# An antibody Fv against antibiotic biosynthesis monooxygenase

The surface this antibody covers combines a helical stretch, neighbouring strands and a short loop on antibiotic biosynthesis monooxygenase from Alphaproteobacteria. At the start, VH lies mainly along the helix and VL across the strands and loop. All structures and binding outcomes here are computed, and none comes from an experiment.

Target sequence: MTVARVILINVPEENAIEAERVWKAQCAPLMARQQGCRSEKLMKSLDRPGLYISYAEWDSLEDIDRYRESTDHESIQSETRALQGARAVVWCYQIID

Starting Fv: VH: QVQLQESGGGLVQPRGSLKLSCAASGFTFPFFIFNWVRQAPGKGLEWVARIRSSSNNYATYYADSVRDRFTISRDDSQSMLYLQMNNLKTEDTGIYYCVRDGLEEYDVYWGQGTTLTVSS VL: DIQLTQSPSSLAVSAGEKVTMNCKSSQNLLENNLGLYALAWYRQKPGQSPKLLIYWGFILHSGVPDRFTGSGSGTDFTLTISSVQAEDLAVYYCKQDDFPWTFGGGTKLEIK

Here is the predicted structure of the unmutated complex.
Amino acid sequence: MTVARVILINVPEENAIEAERVWKAQCAPLMARQQGCRSEKLMKSLDRPGLYISYAEWDSLEDIDRYRESTDHESIQSETRALQGARAVVWCYQIID
Amino acid sequence: QVQLQESGGGLVQPRGSLKLSCAASGFTFPFFIFNWVRQAPGKGLEWVARIRSSSNNYATYYADSVRDRFTISRDDSQSMLYLQMNNLKTEDTGIYYCVRDGLEEYDVYWGQGTTLTVSS
Amino acid sequence: DIQLTQSPSSLAVSAGEKVTMNCKSSQNLLENNLGLYALAWYRQKPGQSPKLLIYWGFILHSGVPDRFTGSGSGTDFTLTISSVQAEDLAVYYCKQDDFPWTFGGGTKLEIK
Repeated sequence: MTVARVILINVPEENAIEAERVWKAQCAPLMARQQGCRSEKLMKSLDRPGLYISYAEWDSLEDIDRYRESTDHESIQSETRALQGARAVVWCYQIID
Repeated sequence: QVQLQESGGGLVQPRGSLKLSCAASGFTFPFFIFNWVRQAPGKGLEWVARIRSSSNNYATYYADSVRDRFTISRDDSQSMLYLQMNNLKTEDTGIYYCVRDGLEEYDVYWGQGTTLTVSS
Repeated sequence: DIQLTQSPSSLAVSAGEKVTMNCKSSQNLLENNLGLYALAWYRQKPGQSPKLLIYWGFILHSGVPDRFTGSGSGTDFTLTISSVQAEDLAVYYCKQDDFPWTFGGGTKLEIK
């Protein structure tokens, strides 16, 4: 069952360019190497400055759970939290064809 | 598994000093933000102090009730969080919790607490 | 600082009964861009440290039984326990997640 993991990330506008750089350079490569991660994309809101979505497709919830317990996940959280005022919420979806 | 263990509590006279420690294991300590939260007898929970990671130059923040008397610090190489408490008052009496703070709101872990009693 | 007022301060119920407790904030807790309320609920059992139950106003923390429900909006929030169990004996705290953190005074739940 293919699962979409969606992270809504709000970053203060003054930190938005740095957030994009950190995600591209450090977070995306770590996520892309995880077992079961098929793809990852960072999307920037055209309507709300500072709002982003990280959209990732995974093979299973079990693969996501393994990733969430990993030091790679800790590193991604740390890089994002270093951006003062950053807040996030995570949703998982089943992809319906 | 995440573990946070506070120590150094005890009985102290007013205007005295005490240093609390929090030993951490089971996670990459330098990556996280830490807080101290206290709970007075018969009262609720009160945030006391925060220290951010090296990515924010270890910035520190304090509740008004403890500013200029308490100092939060950390030693990333030993995975230790500290709270130096000076000029203690009876209203500082309570259980002190070490709290790890992450990015997502559900990623908050609490230690077991250590008891400070400030009494003549 | 944002003040949180909890009510009632205590209550006692029989196992299986529904319990409702309230938390009122001095300021609206909406995080505009996320569309969620920065309010959490904690349970503190006797002799234990606080444990997260609900975050972002209504999201159930992993491992928490589904008899717990968070609701409300703006400044008024509610924790509901649909069928109280004996292990629910505790004090319940609301916490707002804006910085600096502030907590409500707690609601003590006793099981008859």

Numbering is sequential along each chain. Binder residues carry VH or VL, and all others belong to the target. Each variant is built on, and compared with, the best so far: the working design.

## VH R52Y and D101Y

Q: If VH R52Y and D101Y are made, is binding predicted to suffer?

A: Yes, and the starting design stays. In CDR-H2, VH Arg52 hydrogen-bonds to the Arg81 backbone and rests against Gln84, while tyrosine finds no lasting partner. In CDR-H3, VH Asp101 forms a salt bridge with Arg81, which tyrosine only brushes. Losing that charge pairing plausibly contributes.

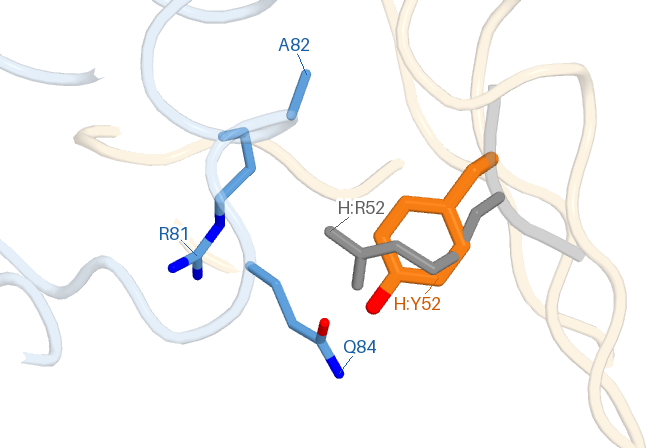
VH R52Y near Arg81, Ala82 and Gln84, with the old side chain gray, the new one orange and target residues blue. Throughout, dashed lines are the polar contacts of just the one model drawn; the text follows the consensus of the predictions, so the two can differ.

## VH T28A

Q: Does VH T28A bring stronger predicted binding?

A: No, it weakens greatly. VH Thr28 in CDR-H1 hydrogen-bonds to helical Glu74 through both backbone and side chain. The alanine variant cannot be placed reliably on the target, suggesting that the hydroxyl helps anchor this loop.

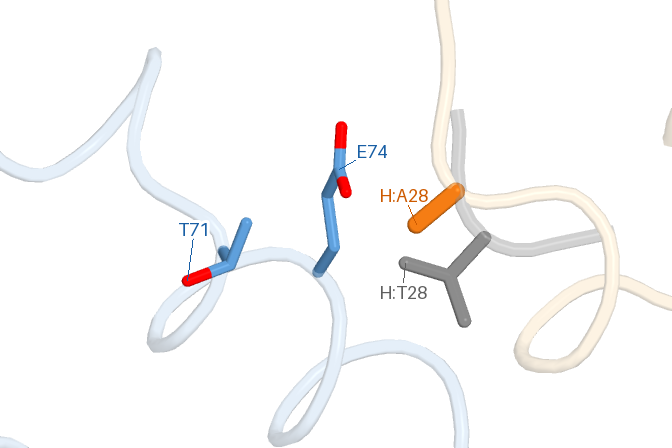
VH T28A with Thr71 and Glu74.

## VL N33W

Q: How would you describe the predicted impact of VL N33W?

A: Strongly negative. VL Asn33 in CDR-L1 nestles among Asn10, Arg48 and Leu51, hydrogen-bonding to Asn10 and, through its backbone, to Arg48. No dependable complex emerges with tryptophan, which is probably too bulky for this polar niche.

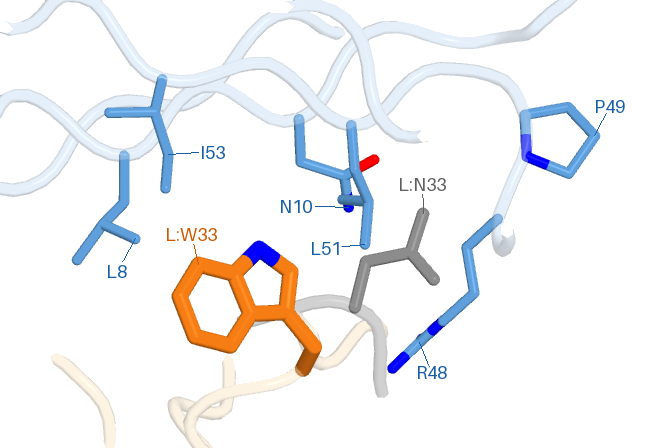
VL N33W among Asn10, Arg48, Pro49 and Leu51.

## VH I33V and VL L34S

Q: Would modelled binding suffer with VH I33V and VL L34S?

A: Yes, severely. VH Ile33 leans on Arg81, and VL Leu34 covers Leu8, Asn10 and Arg87. Both replacements remove hydrocarbon surface, but the variant's position is uncertain and either could be responsible.

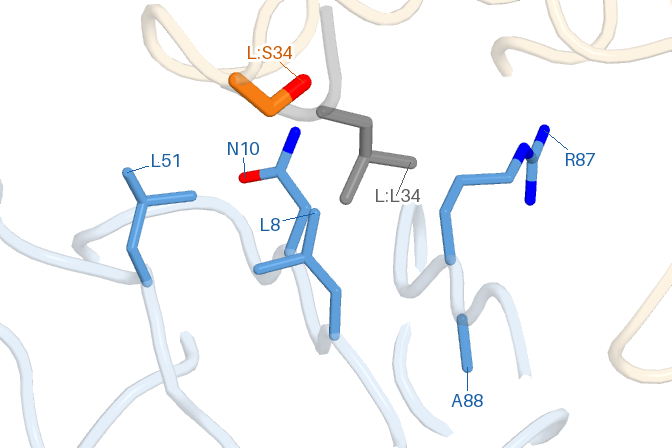
VL L34S beside Leu8, Asn10 and Arg87.

## VH I33W

Q: Does VH I33W strengthen predicted binding?

A: Yes, and this becomes the working design. Like isoleucine, tryptophan lies against Arg81, but its broad ring may suit arginine's flat, charged end better. Elsewhere, VL Trp56 gains a hydrogen bond to the Ala88 backbone and VL Glu31 settles against Arg87, while VH Arg52 loses its bond to the Arg81 backbone.

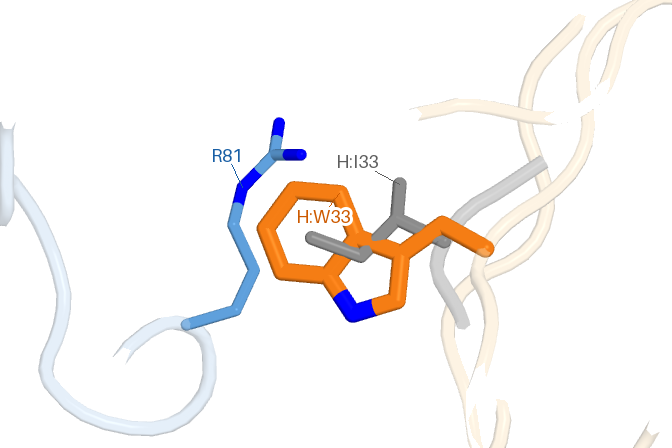
VH I33W with Arg81.

## VH F31Q, VH D107T and VL I59F

Q: What impact is expected from VH F31Q, VH D107T and VL I59F?

A: A strongly negative one. VH Phe31 spans Glu74, Ser75 and Ser78; glutamine keeps the serines and hydrogen-bonds to Ser75, but leaves Glu74. VH Thr107 lacks aspartate's hydrogen bond to Gln77, and the bond from VL Trp56 to Ala88 disappears. VL Phe59 adds Val89 to the existing Trp91 contact, and VH Leu103 reaches Ala88. The losses apparently outweigh the gains, though no single cause is isolated.

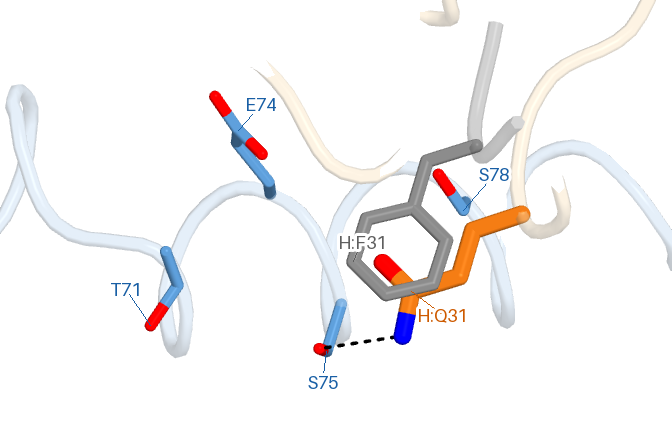
VH F31Q beside Glu74, Ser75 and Ser78.

## VH F31T and N56W

Q: If VH F31T and N56W are made, does predicted binding suffer?

A: Yes, badly, and no trustworthy arrangement is found. Threonine removes the ring covering Glu74, Ser75 and Ser78, while tryptophan adds bulk where VH Asn56 only grazes Ala82. Lost packing and crowding are both possible explanations.

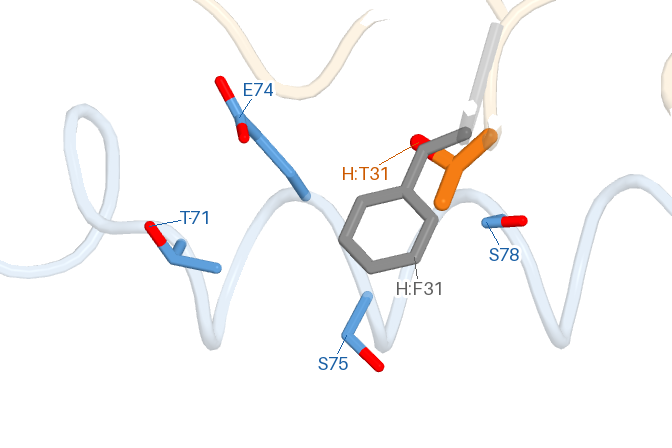
VH F31T, overlaid on the earlier design's pose, with Glu74, Ser75 and Ser78.

## VH F32Y, VH S53D and VL E31D

Q: Do VH F32Y, VH S53D and VL E31D yield stronger computed binding?

A: Yes, and all three carry forward. VH Tyr32 keeps phenylalanine's packing against Glu74 and adds a hydrogen bond. VH Asp53 just reaches Ser78, where serine had no regular contact. The shorter VL Asp31 gives up packing against Arg87 but retains the salt bridge and hydrogen-bonds to Asn10. VH Leu103 also meets Ala88. Better polar pairing may explain the shared gain.

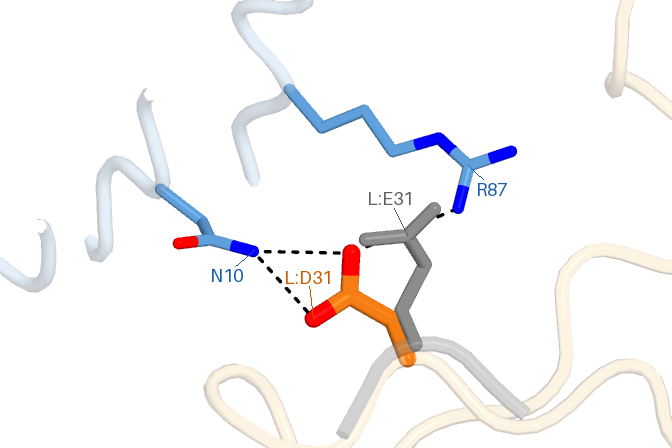
VL E31D with Asn10 and Arg87.

## VH S55G, VH N56K and VL L34M

Q: How would you describe the modelled effect of VH S55G, VH N56K and VL L34M?

A: Negative. VH Gly55 loses serine's faint touch on Ala82, while VH Lys56 engages that residue more closely than asparagine and bonds to its backbone. VL Met34 trades leucine's Arg87 contact for Ala88 and Val89. VL Asp31 also loses its Asn10 bond and VL Asn33 leaves Leu51, so a disturbed CDR-L1 may be the cost.

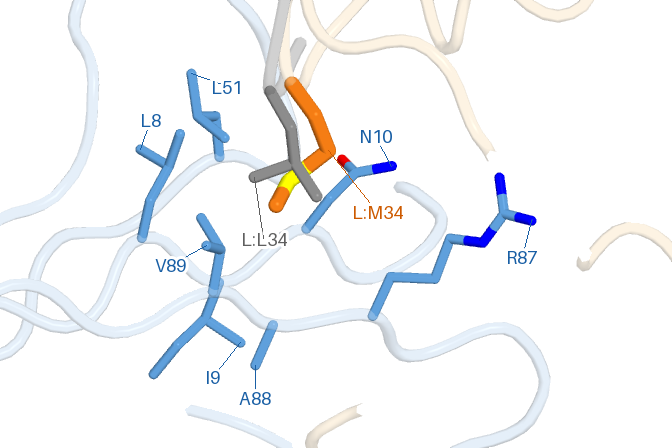
VL L34M among Leu8, Asn10, Arg87, Ala88 and Val89.

## VH F31Y and VL D31E

Q: Would predicted binding suffer with VH F31Y and VL D31E?

A: Yes. VH Tyr31 covers the same Glu74, Ser75 and Ser78 as phenylalanine. VL Glu31 keeps aspartate's links to Asn10 and Arg87 and adds packing against the latter. These contacts do not explain the decline.

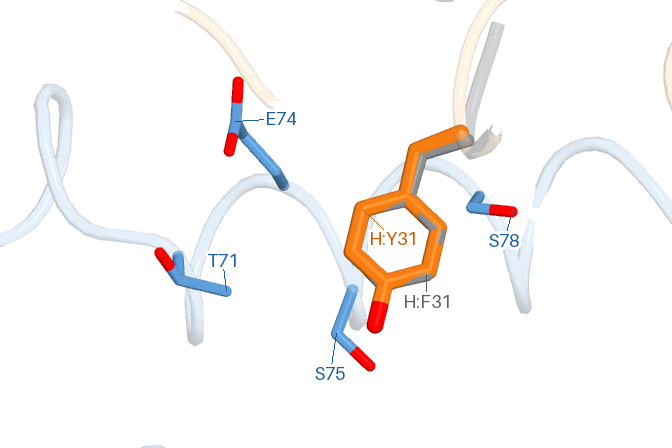
VH F31Y beside Glu74, Ser75 and Ser78.

## VH Y32R, VL L34S and VL L36P

Q: Do VH Y32R, VL L34S and VL L36P bring stronger predicted binding?

A: No, it falls sharply, and the binding geometry is unresolved. Arginine displaces the ring at Glu74, serine shortens the side chain covering Leu8, Asn10 and Arg87, and proline replaces the leucine against Val89. Proline also restricts the backbone, so loop shape may suffer along with packing.

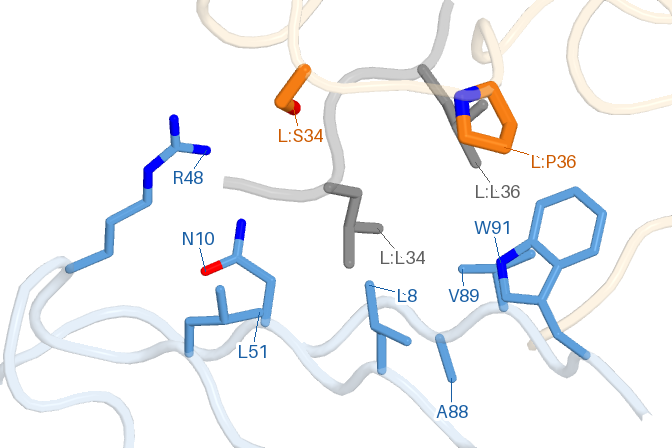
VL L34S and L36P, overlaid on the earlier design's pose, near Leu8, Asn10, Val89 and Trp91.

## VH Y32A

Q: What is the expected impact of VH Y32A?

A: Strongly negative. VH Tyr32 both presses against Glu74 and hydrogen-bonds to it, whereas alanine holds no stable contact. VH Leu103 also slips off Ala88. Since phenylalanine served here earlier, the ring itself probably matters, beyond its hydroxyl.

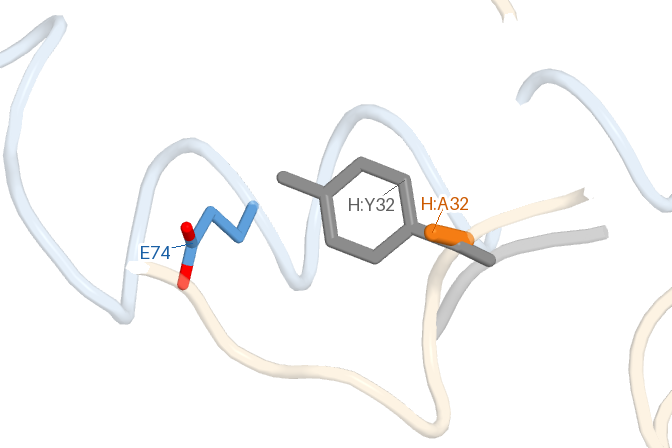
VH Y32A with Glu74.

## VH F27Y and VL L36H

Q: If VH F27Y and VL L36H are made, is binding expected to suffer?

A: Yes, greatly, with no convincing placement of the Fv. VH Phe27 hardly reaches Glu74, while VL Leu36 rests on Val89. Polar histidine may suit that hydrophobic partner poorly, though the added hydroxyl could also unsettle CDR-H1.

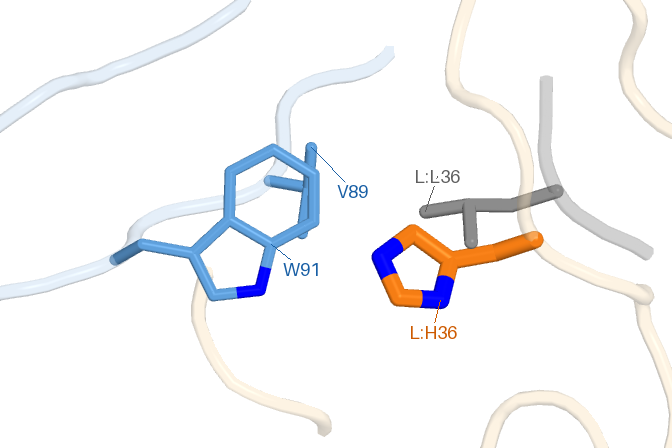
VL L36H near Val89 and Trp91.

## VH L103G and VL L34I

Q: Do VH L103G and VL L34I strengthen modelled binding?

A: No, it weakens. VH Leu103 contacts Gln77, Thr80, Arg81 and Ala88; glycine merely skims Gln77 and Arg81. VL Ile34 exchanges Arg87 for Val89. Arg81 loses its salt bridge to VH Asp101 and its hydrogen bond to VH Gly102, suggesting that CDR-H3 shifts. New links, including a salt bridge from VH Glu104 to Arg5, apparently fail to compensate.

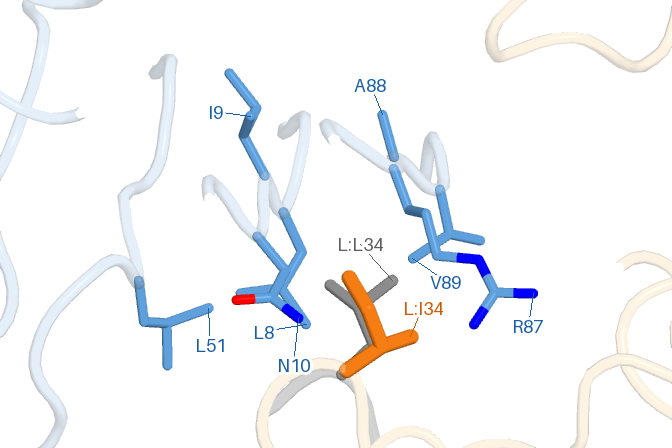
VL L34I among Leu8, Asn10, Arg87 and Val89.

## VH L103F and E104Y

Q: How would you describe the predicted impact of VH L103F and E104Y?

A: Positive, and both are kept. VH Phe103 retains Thr80, Arg81 and Ala88, leaves Gln77, and reaches Ala86 and Arg87. Where glutamate made only glancing contacts, VH Tyr104 fits against Ile7, His73, Ile76, Gln77, Thr80, Ala88 and Val90. It hydrogen-bonds to Thr80 and, through its backbone, to Gln77, although VH Asp107 loses its Gln77 bond. Together the rings probably fill the space between helix and strands better.

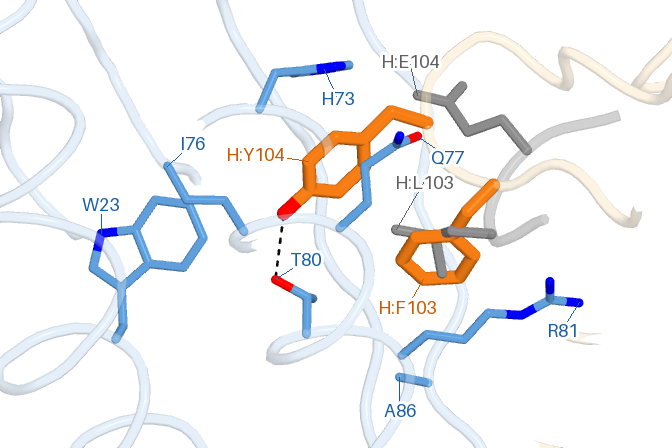
VH L103F and E104Y near His73, Ile76, Gln77, Thr80, Arg81 and Ala86.

## What this target wants from a binder

The best design carries VH F32Y, I33W, S53D, L103F and E104Y with VL E31D. Its interface is modelled with confidence, and its predicted binding is far better than at the start.

Final Fv: VH: QVQLQESGGGLVQPRGSLKLSCAASGFTFPFYWFNWVRQAPGKGLEWVARIRDSSNNYATYYADSVRDRFTISRDDSQSMLYLQMNNLKTEDTGIYYCVRDGFYEYDVYWGQGTTLTVSS VL: DIQLTQSPSSLAVSAGEKVTMNCKSSQNLLDNNLGLYALAWYRQKPGQSPKLLIYWGFILHSGVPDRFTGSGSGTDFTLTISSVQAEDLAVYYCKQDDFPWTFGGGTKLEIK

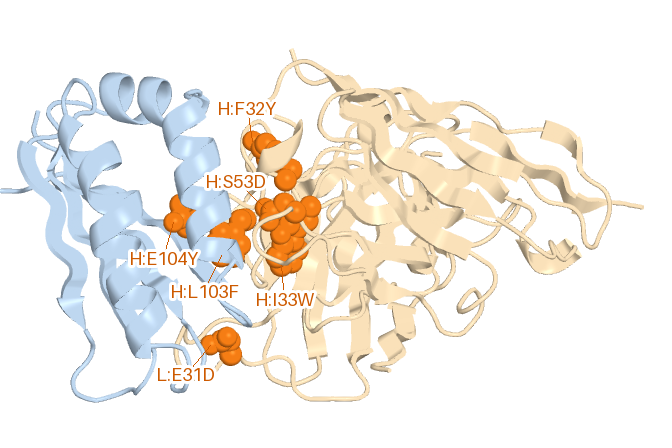
The final complex, with the target pale blue, the binder pale orange and side chains that differ from the start as orange spheres.

Along the helix, the predictions favor a hydroxyl at VH 28 and an aromatic ring at VH 32 for Glu74, phenylalanine at VH 31, and tryptophan at VH 33 with aspartate at VH 101 for Arg81. Between helix and strands, they favor the aromatic pair at VH 103 and 104.

On the strands and loop, they favor aspartate at VL 31 for Arg87 and Asn10, compact, polar asparagine at VL 33, and leucines at VL 34 and 36. Support for those leucines, for VH Phe31 and for both aspartates comes only from combined replacements.

The clearest things to avoid, each predicted to be very costly alone, are alanine at VH 28 or 32 and tryptophan at VL 33.